The binder covers a patch of helices, strands and loops on a bacterial DUF4303 domain-containing protein, a surface that mixes charged side chains with aromatic and aliphatic ones. It is a 67-residue minibinder, and it meets the target with its first two helices.

The target sequence, which may be one domain of the protein: MMFDVEKLTDFAEAEIQRFATTHQDETFYAFCIDAQLLCLNSEEQLEKTLASHQHSPANGRNGEQAQDWRDNPARWAYQGFATFDQDNGFDDELYDDHLDMDEDQRKTSEYARAMDRVLELLAEREAFRFLKTSDDFRAIRVEHDY

The starting binder: MSRKKQIRELMLLAAKSGGSPVMRELRYRLYRLHAKGKVSFEEAEAVIRSGDVEELARLVEEREAAA

The predicted pose of the binder on its target:
Amino acid sequence: MMFDVEKLTDFAEAEIQRFATTHQDETFYAFCIDAQLLCLNSEEQLEKTLASHQHSPANGRNGEQAQDWRDNPARWAYQGFATFDQDNGFDDELYDDHLDMDEDQRKTSEYARAMDRVLELLAEREAFRFLKTSDDFRAIRVEHDY
Amino acid sequence: MSRKKQIRELMLLAAKSGGSPVMRELRYRLYRLHAKGKVSFEEAEAVIRSGDVEELARLVEEREAAA
Repeated sequence: MMFDVEKLTDFAEAEIQRFATTHQDETFYAFCIDAQLLCLNSEEQLEKTLASHQHSPANGRNGEQAQDWRDNPARWAYQGFATFDQDNGFDDELYDDHLDMDEDQRKTSEYARAMDRVLELLAEREAFRFLKTSDDFRAIRVEHDY
Repeated sequence: MSRKKQIRELMLLAAKSGGSPVMRELRYRLYRLHAKGKVSFEEAEAVIRSGDVEELARLVEEREAAA
């Protein structure tokens, strides 16, 4: 059993292009793969999120940096704008294996290698070309340690 | 089901539900409460599926305030 990297990449590219058609007025600074979620965030949505929390005790005014919000896809407006599944080449069993590994093993799991390859292919295909992107735009894989 | 797999399932469910910035932040606080054992998987799943922002806020605020 394995991840179908070509199918995953085809799916992600198509979904990014679809997403771009309805979000032409925003400047995106990050894309990530988080588990099987495809996530994006824009500078505009980050500003809205920060503004909506400026009076909260959990707001960055109590020592939390705006960068923590910037880098946490669970707080992004477009977390999971598309989702990998078995129909587009995602292997649930191999991802479950990844979750059962220790921290060091997860860095080189079948899941990690496949998703990193998808990110490489998306870059090679210029999959983000229809989005307005910031100078520091990046496409990464993330792991949560809750 | 393990805690890590439960968190993954809640994140998948939440992502499909969409919502406002307020609702997304409340769901993030809910994941953290679940990870700390202060909200069960079943409670979290039910409130996310309902889409009821007032119920979500009430649950989150109640469990964050509990000692």

Every structure and outcome here is computed, with the effect of each sequence change inferred from prediction rather than measured. Each mutant is built on the current lead, the best design so far, and compared with it.

Problem: What happens with Lys5His in the binder's first helix and Arg24Glu in its second?

Solution: The pair is expected to hurt. Lys5 forms a salt bridge with the target's Asp100 and rests on Asp96, while Arg24 hydrogen-bonds to the backbone of the target's Ala77. Histidine is mostly neutral, and glutamate cannot donate that bond. The mutant has no reliable placement, and either change could be responsible.

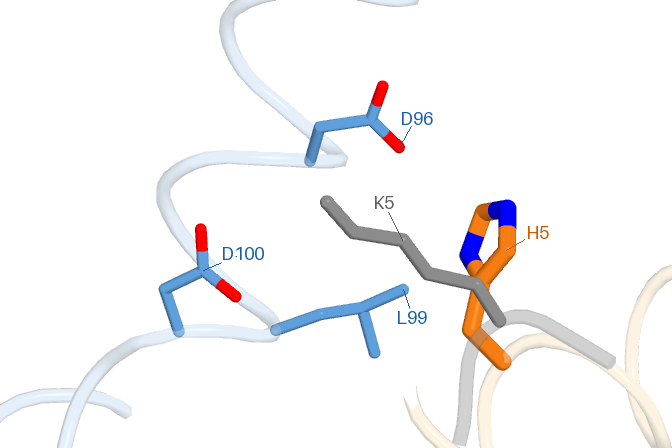
Lys5His overlaid on the earlier pose near Asp96, Leu99 and Asp100, with the old side chain gray, the new one orange and target residues blue. The close-ups each come from a single predicted structure, whose polar contacts are dashed; some don't hold up in repeat predictions, and the text doesn't count them.

Problem: How does Lys5His fare alongside Ala15Tyr, also in the first helix?

Solution: This mutant underperforms in silico, and its position on the target is uncertain. Besides giving up the lysine's charge, it puts a large ring where a methyl group sits against the target's Leu37. Crowding is plausible, but cannot be separated from the effect of His5.

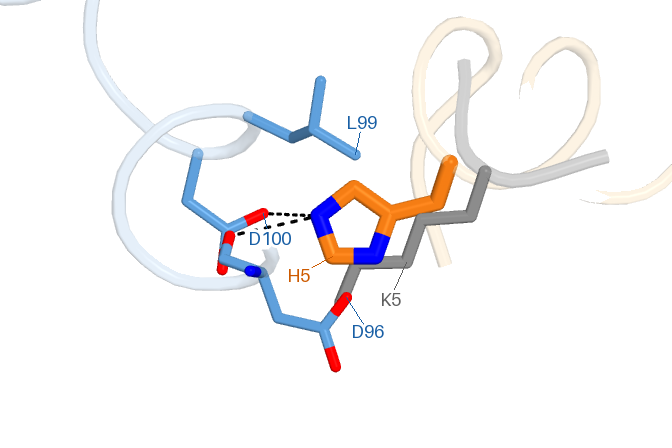
Lys5His with the target's Asp96, Leu99 and Asp100.

Problem: What does Glu62Ser do in the binder's fourth helix?

Solution: It is predicted to be harmless, but no improvement. Neither glutamate nor serine makes lasting contact with the target here, which fits the unchanged outcome. The current lead keeps Glu62.

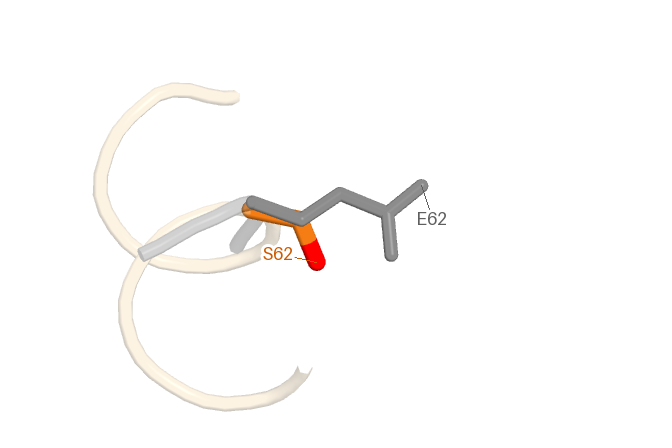
Glu62Ser, with no target residue close enough to show.

Problem: What about Lys4Leu and Lys5Tyr, neighbors in the first helix?

Solution: The result is a large predicted loss. Lys4 lies near the target's Arg106, so removing its charge could ease repulsion. But Tyr5 cannot form the salt bridge to the target's Asp100, and the helix loses positive charge beside an acidic patch. No convincing complex emerges to show which matters more.

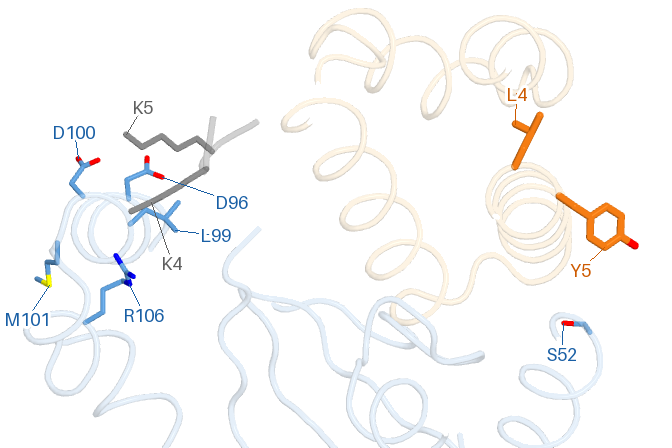
Lys4Leu and Lys5Tyr on the earlier pose, with target residues including Asp96, Leu99, Asp100 and Arg106.

Problem: How do Leu12Asn in the first helix and Tyr28Leu in the second affect the design?

Solution: They are expected to hurt badly, leaving the binding mode unresolved. Leu12 lies against the target's Gln36 and Leu37, and asparagine offers less hydrophobic surface. Tyr28 hydrogen-bonds to the target's Asn72 and nestles among Ala74, Arg75 and Tyr146, whereas leucine has neither ring nor hydroxyl. Both losses may contribute.

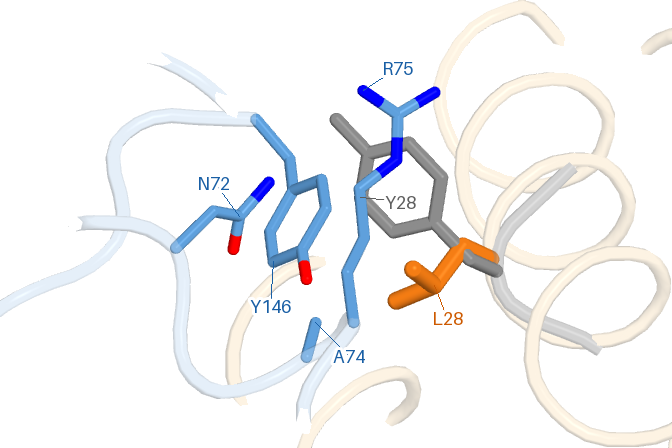
Tyr28Leu on the earlier pose, beside the target's Asn72, Ala74, Arg75 and Tyr146.

Problem: What comes of Lys4Ala with Glu25Lys, in the second helix?

Solution: The combination is predicted to be harmful. Glu25 forms a salt bridge with the target's Arg75 and leans on His53 and Trp69, so lysine would turn an attraction into a repulsion. That is a likely cause, though Ala4 is not tested alone and the mutant's docking is unreliable.

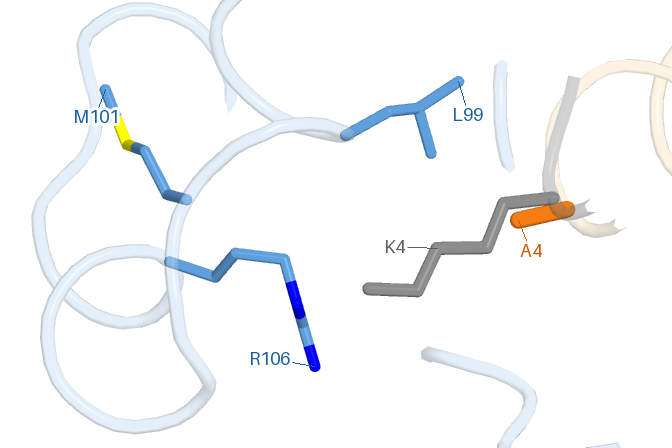
Lys4Ala on the earlier pose, near the target's Leu99, Met101 and Arg106.

Problem: What is the effect of Tyr28His by itself?

Solution: It brings a predicted loss, with no well-defined pose. Histidine keeps a ring and can form hydrogen bonds, but it is smaller and more polar than tyrosine. It probably cannot both reach the target's Asn72 and cover Ala74 and Arg75.

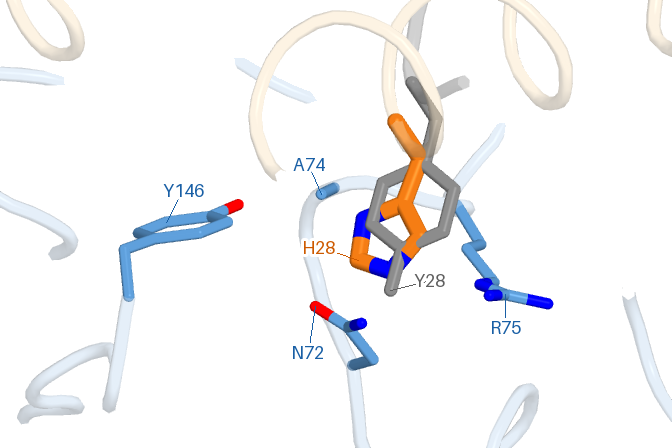
Tyr28His with the target's Asn72, Ala74, Arg75 and Tyr146.

Problem: How does the binder respond to Ala15Gly?

Solution: It underperforms severely in silico, and no longer docks convincingly. Glycine removes the methyl group that meets the target's Leu37, and its flexible backbone tends to destabilize helices. Either effect could explain why so small a change costs so much.

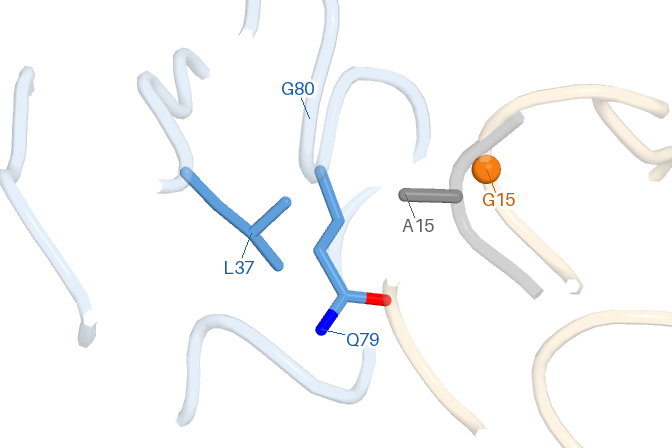
Ala15Gly on the earlier pose, near the target's Leu37, Gln79 and Gly80.

Problem: What follows from Leu33Ala in the second helix and Glu61Tyr in the fourth?

Solution: This mutant outperforms the current lead in silico, and both mutations are carried forward. Neither position has a stable contact with the target, before or after. Elsewhere, the binder's Arg24 gains a hydrogen bond to the target's Thr49 and settles against Trp76. A subtle shift in the binder's helices is possible, but the contacts do not reveal how either mutation acts.

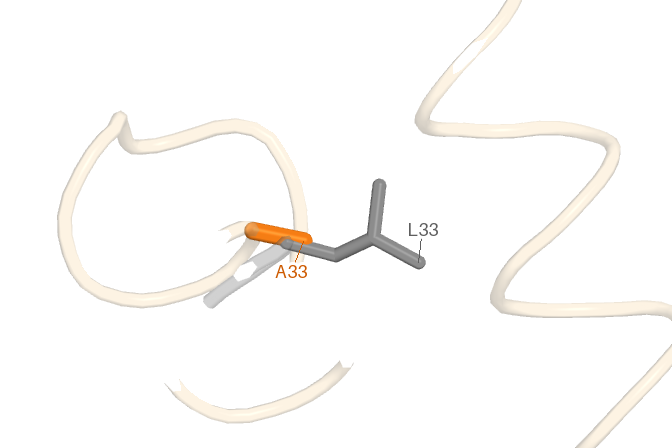
Leu33Ala, with no target residue within drawing range.

Problem: What happens when Lys5His is paired with Arg8Tyr, one helical turn along?

Solution: A large loss is predicted, and the complex becomes uncertain. Arg8 forms salt bridges with the target's Asp92 and Asp96, hydrogen-bonds to Gln36 and lies against Tyr95. Tyrosine might retain some packing, but has no positive charge. With Lys5 also gone, this acidic patch presumably lacks partners.

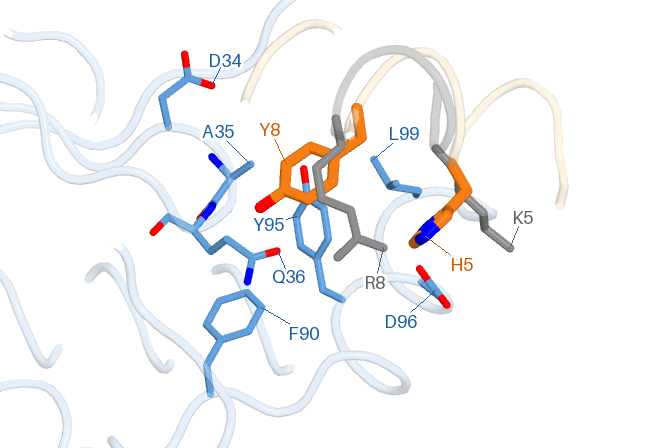
Arg8Tyr and Lys5His on the earlier pose, with target residues including Gln36, Tyr95, Asp96 and Leu99.

Problem: How does Lys4Gln combine with Lys5Tyr?

Solution: Together they are expected to hurt. In the current lead both lysines touch the target's Leu99, and Lys5 pairs with Asp100. Glutamine keeps position 4 polar, but the salt bridge is again forfeited. Without a trustworthy pose, the individual effects remain unclear.

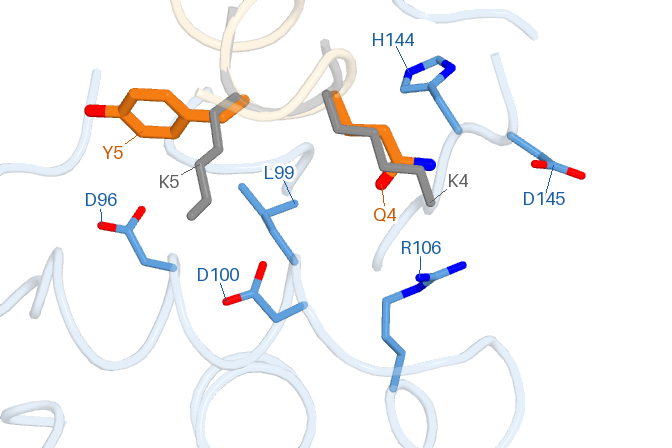
Lys4Gln and Lys5Tyr, with target residues including Asp96, Leu99, Asp100 and Arg106.

Problem: What do Leu12His and Ala15Gln do to the first helix?

Solution: They are predicted to be very harmful, and the binder finds no dependable placement. Leu12 covers the target's Gln36 and Leu37, while Ala15 just grazes Leu37, Gln79 and Gly80. Polar replacements may suit Leu37 poorly, and glutamine may need more room than is available.

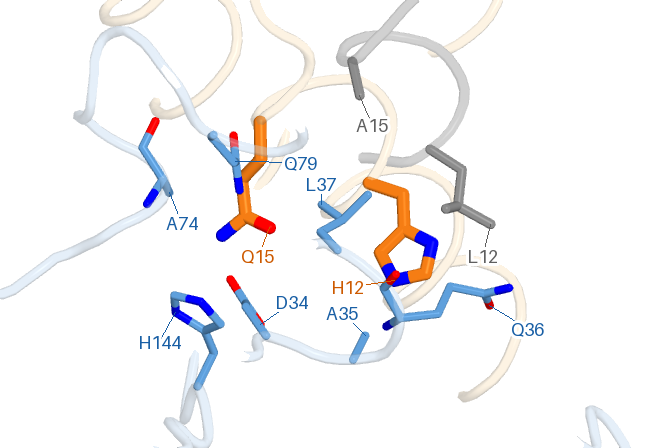
Leu12His and Ala15Gln on the earlier pose, with target residues including Gln36, Leu37 and Gln79.

Problem: What does Met11Arg do in the middle of the first helix?

Solution: It delivers a large predicted gain and joins the current lead. Methionine only rests on the target's Leu37. Arginine keeps that contact, adds Ala74, forms a salt bridge with Asp34 and hydrogen-bonds to Gln79, His144 and Tyr146. Its long stem seems to do methionine's job while its charged tip satisfies a polar pocket. The binder's Leu12 and Ala15 also pick up contacts with the target's Thr83 and Gly80, respectively, though Arg24 loses a hydrogen bond to the backbone of the target's Trp76.

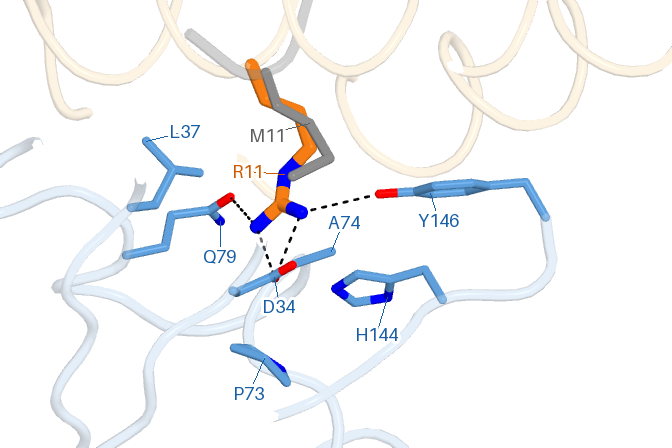
Met11Arg with target residues including Asp34, Leu37, Gln79, His144 and Tyr146.

Problem: What is the effect of Arg11His together with Glu25Ser?

Solution: The mutant falls far behind in silico. His11 touches the target's His144 and Tyr146 and still hydrogen-bonds to the latter, but the links to Asp34, Leu37, Ala74 and Gln79 disappear. Ser25 only brushes the target's His53 and Arg75, losing the salt bridge and the contact with Trp69. Both replacements appear too short, and both lack the matching charge.

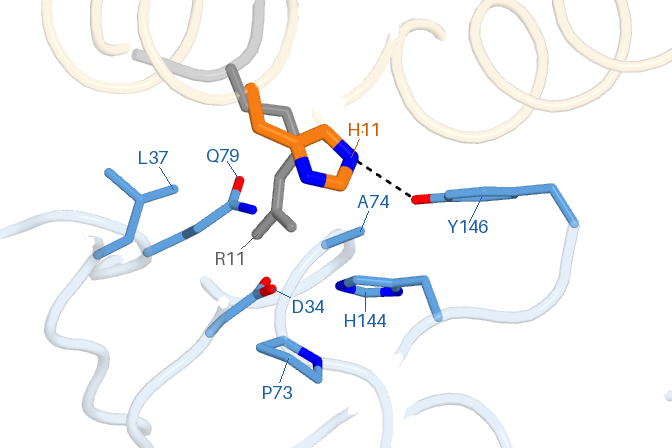
Arg11His with target residues including Asp34, Gln79, His144 and Tyr146.

Problem: How does Tyr28Met fare on its own?

Solution: It is expected to hurt greatly, and yields no credible pose. Methionine is hydrophobic and flexible, but lacks the flat ring that lies on the target's Ala74 and Arg75 and the hydroxyl available to Asn72. Together with the histidine result, this suggests that the site needs both tyrosine's shape and its polar tip.

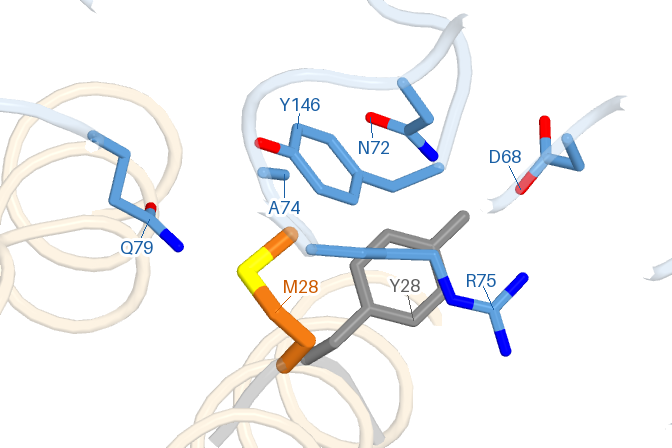
Tyr28Met on the earlier pose, with target residues including Asn72, Ala74, Arg75 and Tyr146.

Problem: What about Ser20Glu, in the loop before the second helix, with Tyr31Ile within that helix?

Solution: The pair is predicted to be helpful, and both enter the current lead. Position 20 makes no persistent target contact, and Ile31 only skims the target's Tyr146, which Tyr31 lay against. Elsewhere, the binder's Lys4 gains a hydrogen bond to the backbone of the target's Leu99, Ala15 meets Gln79 and Pro21 meets Lys48. Meanwhile the binder's Leu12 leaves the target's Gln36 and Thr83, and Ala15 leaves Gly80. The binder may be reseating itself, but neither mutation can take sole credit.

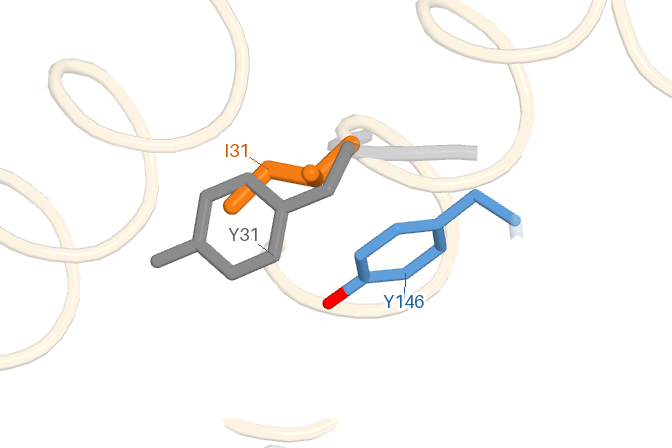
Tyr31Ile beside the target's Tyr146.

Problem: What happens with Ile7Leu in the first helix and Tyr28Gln in the second?

Solution: The outcome is a steep predicted loss, with the binder's position in doubt. Ile7 rests on the target's Tyr146, and leucine changes the branching there. Glutamine could hydrogen-bond to the target's Asn72, but offers no ring for Ala74 and Arg75. Earlier results make position 28 the likelier cause, without clearing Leu7.

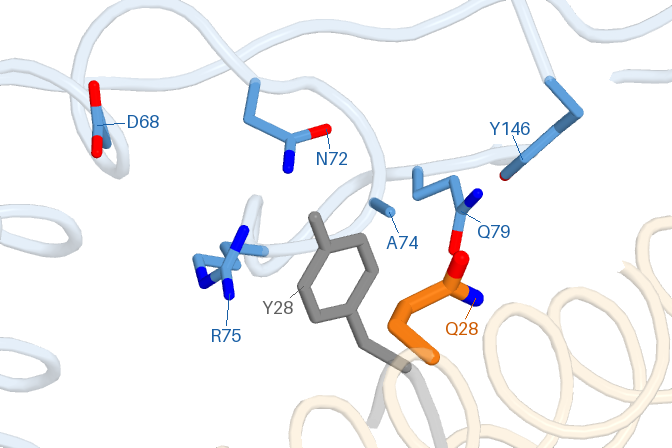
Tyr28Gln with target residues including Asn72, Ala74, Arg75 and Tyr146.

Problem: How do Ala15Pro and Val22Arg, the latter early in the second helix, work out?

Solution: They underperform by a wide margin in silico. Pro15 loses alanine's contacts with the target's Leu37 and Gln79, and Arg22 loses valine's faint touch on His53. The binder's Arg8 also slips off the target's Gln36, although Leu12 returns to it. Proline lacks the backbone amide hydrogen that helices rely on, so distortion is plausible, but Arg22 may contribute too.

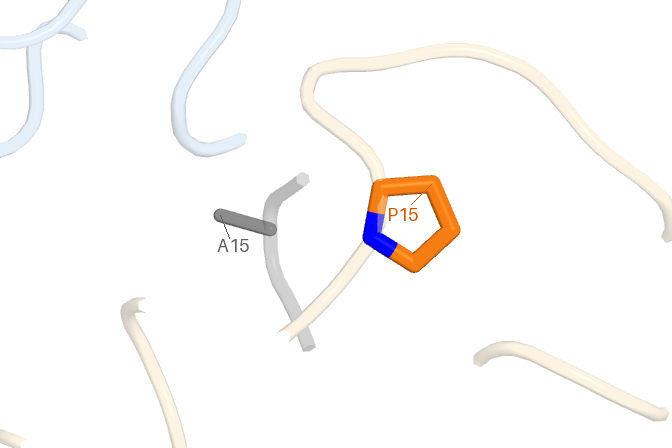
Ala15Pro with the old binder overlaid on the new pose and no target residue near enough to show.

The best design carries Met11Arg, Ser20Glu, Tyr31Ile, Leu33Ala and Glu61Tyr. It far outperforms the start in silico, and its interface is predicted with confidence.

Its sequence: MSRKKQIRELRLLAAKSGGEPVMRELRYRLIRAHAKGKVSFEEAEAVIRSGDVEELARLVYEREAAA

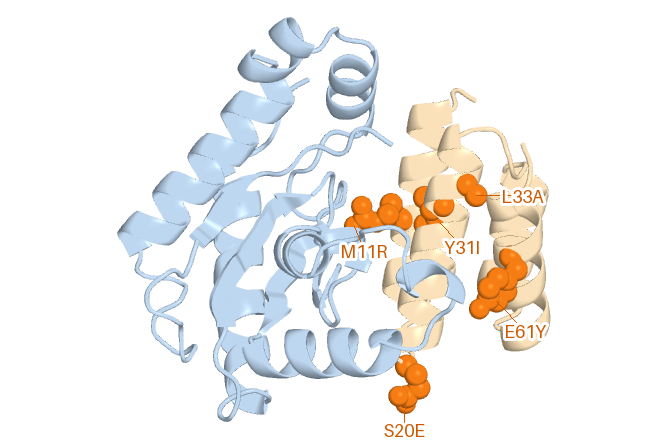
The final complex, with the target pale blue, the binder pale orange and the side chains that differ from the start as orange spheres.

The predictions favor a first helix that brings positive charge to the target's aspartates. The clearest case is arginine at binder position 11, long enough to cross the target's Leu37 and reach Asp34. Arg8 pairs with the target's Asp92 and Asp96. Lysine also looks preferable at position 5, although it is never changed alone and its salt bridge is absent from the final model. At position 15 they favor alanine, small and helix-friendly, against the target's Leu37 and Gln79.

On the second helix, they favor tyrosine at 28 for the target's Asn72, Ala74 and Arg75, and glutamate at 25 for Arg75 and Trp69. The binder's Arg24 engages the target's Thr49, and Arg32 pairs with Glu64. The binder's Ile7 and Ala35 supply nonpolar contacts with the target's Tyr146, while position 31 need not be aromatic.

The predictions argue against replacing Tyr28 and against glycine at 15. With less certainty, since these changes come in pairs, they also disfavor proline or bulky residues at 15, polar residues at 12, and removing or reversing the charges at 5, 8, 24 and 25.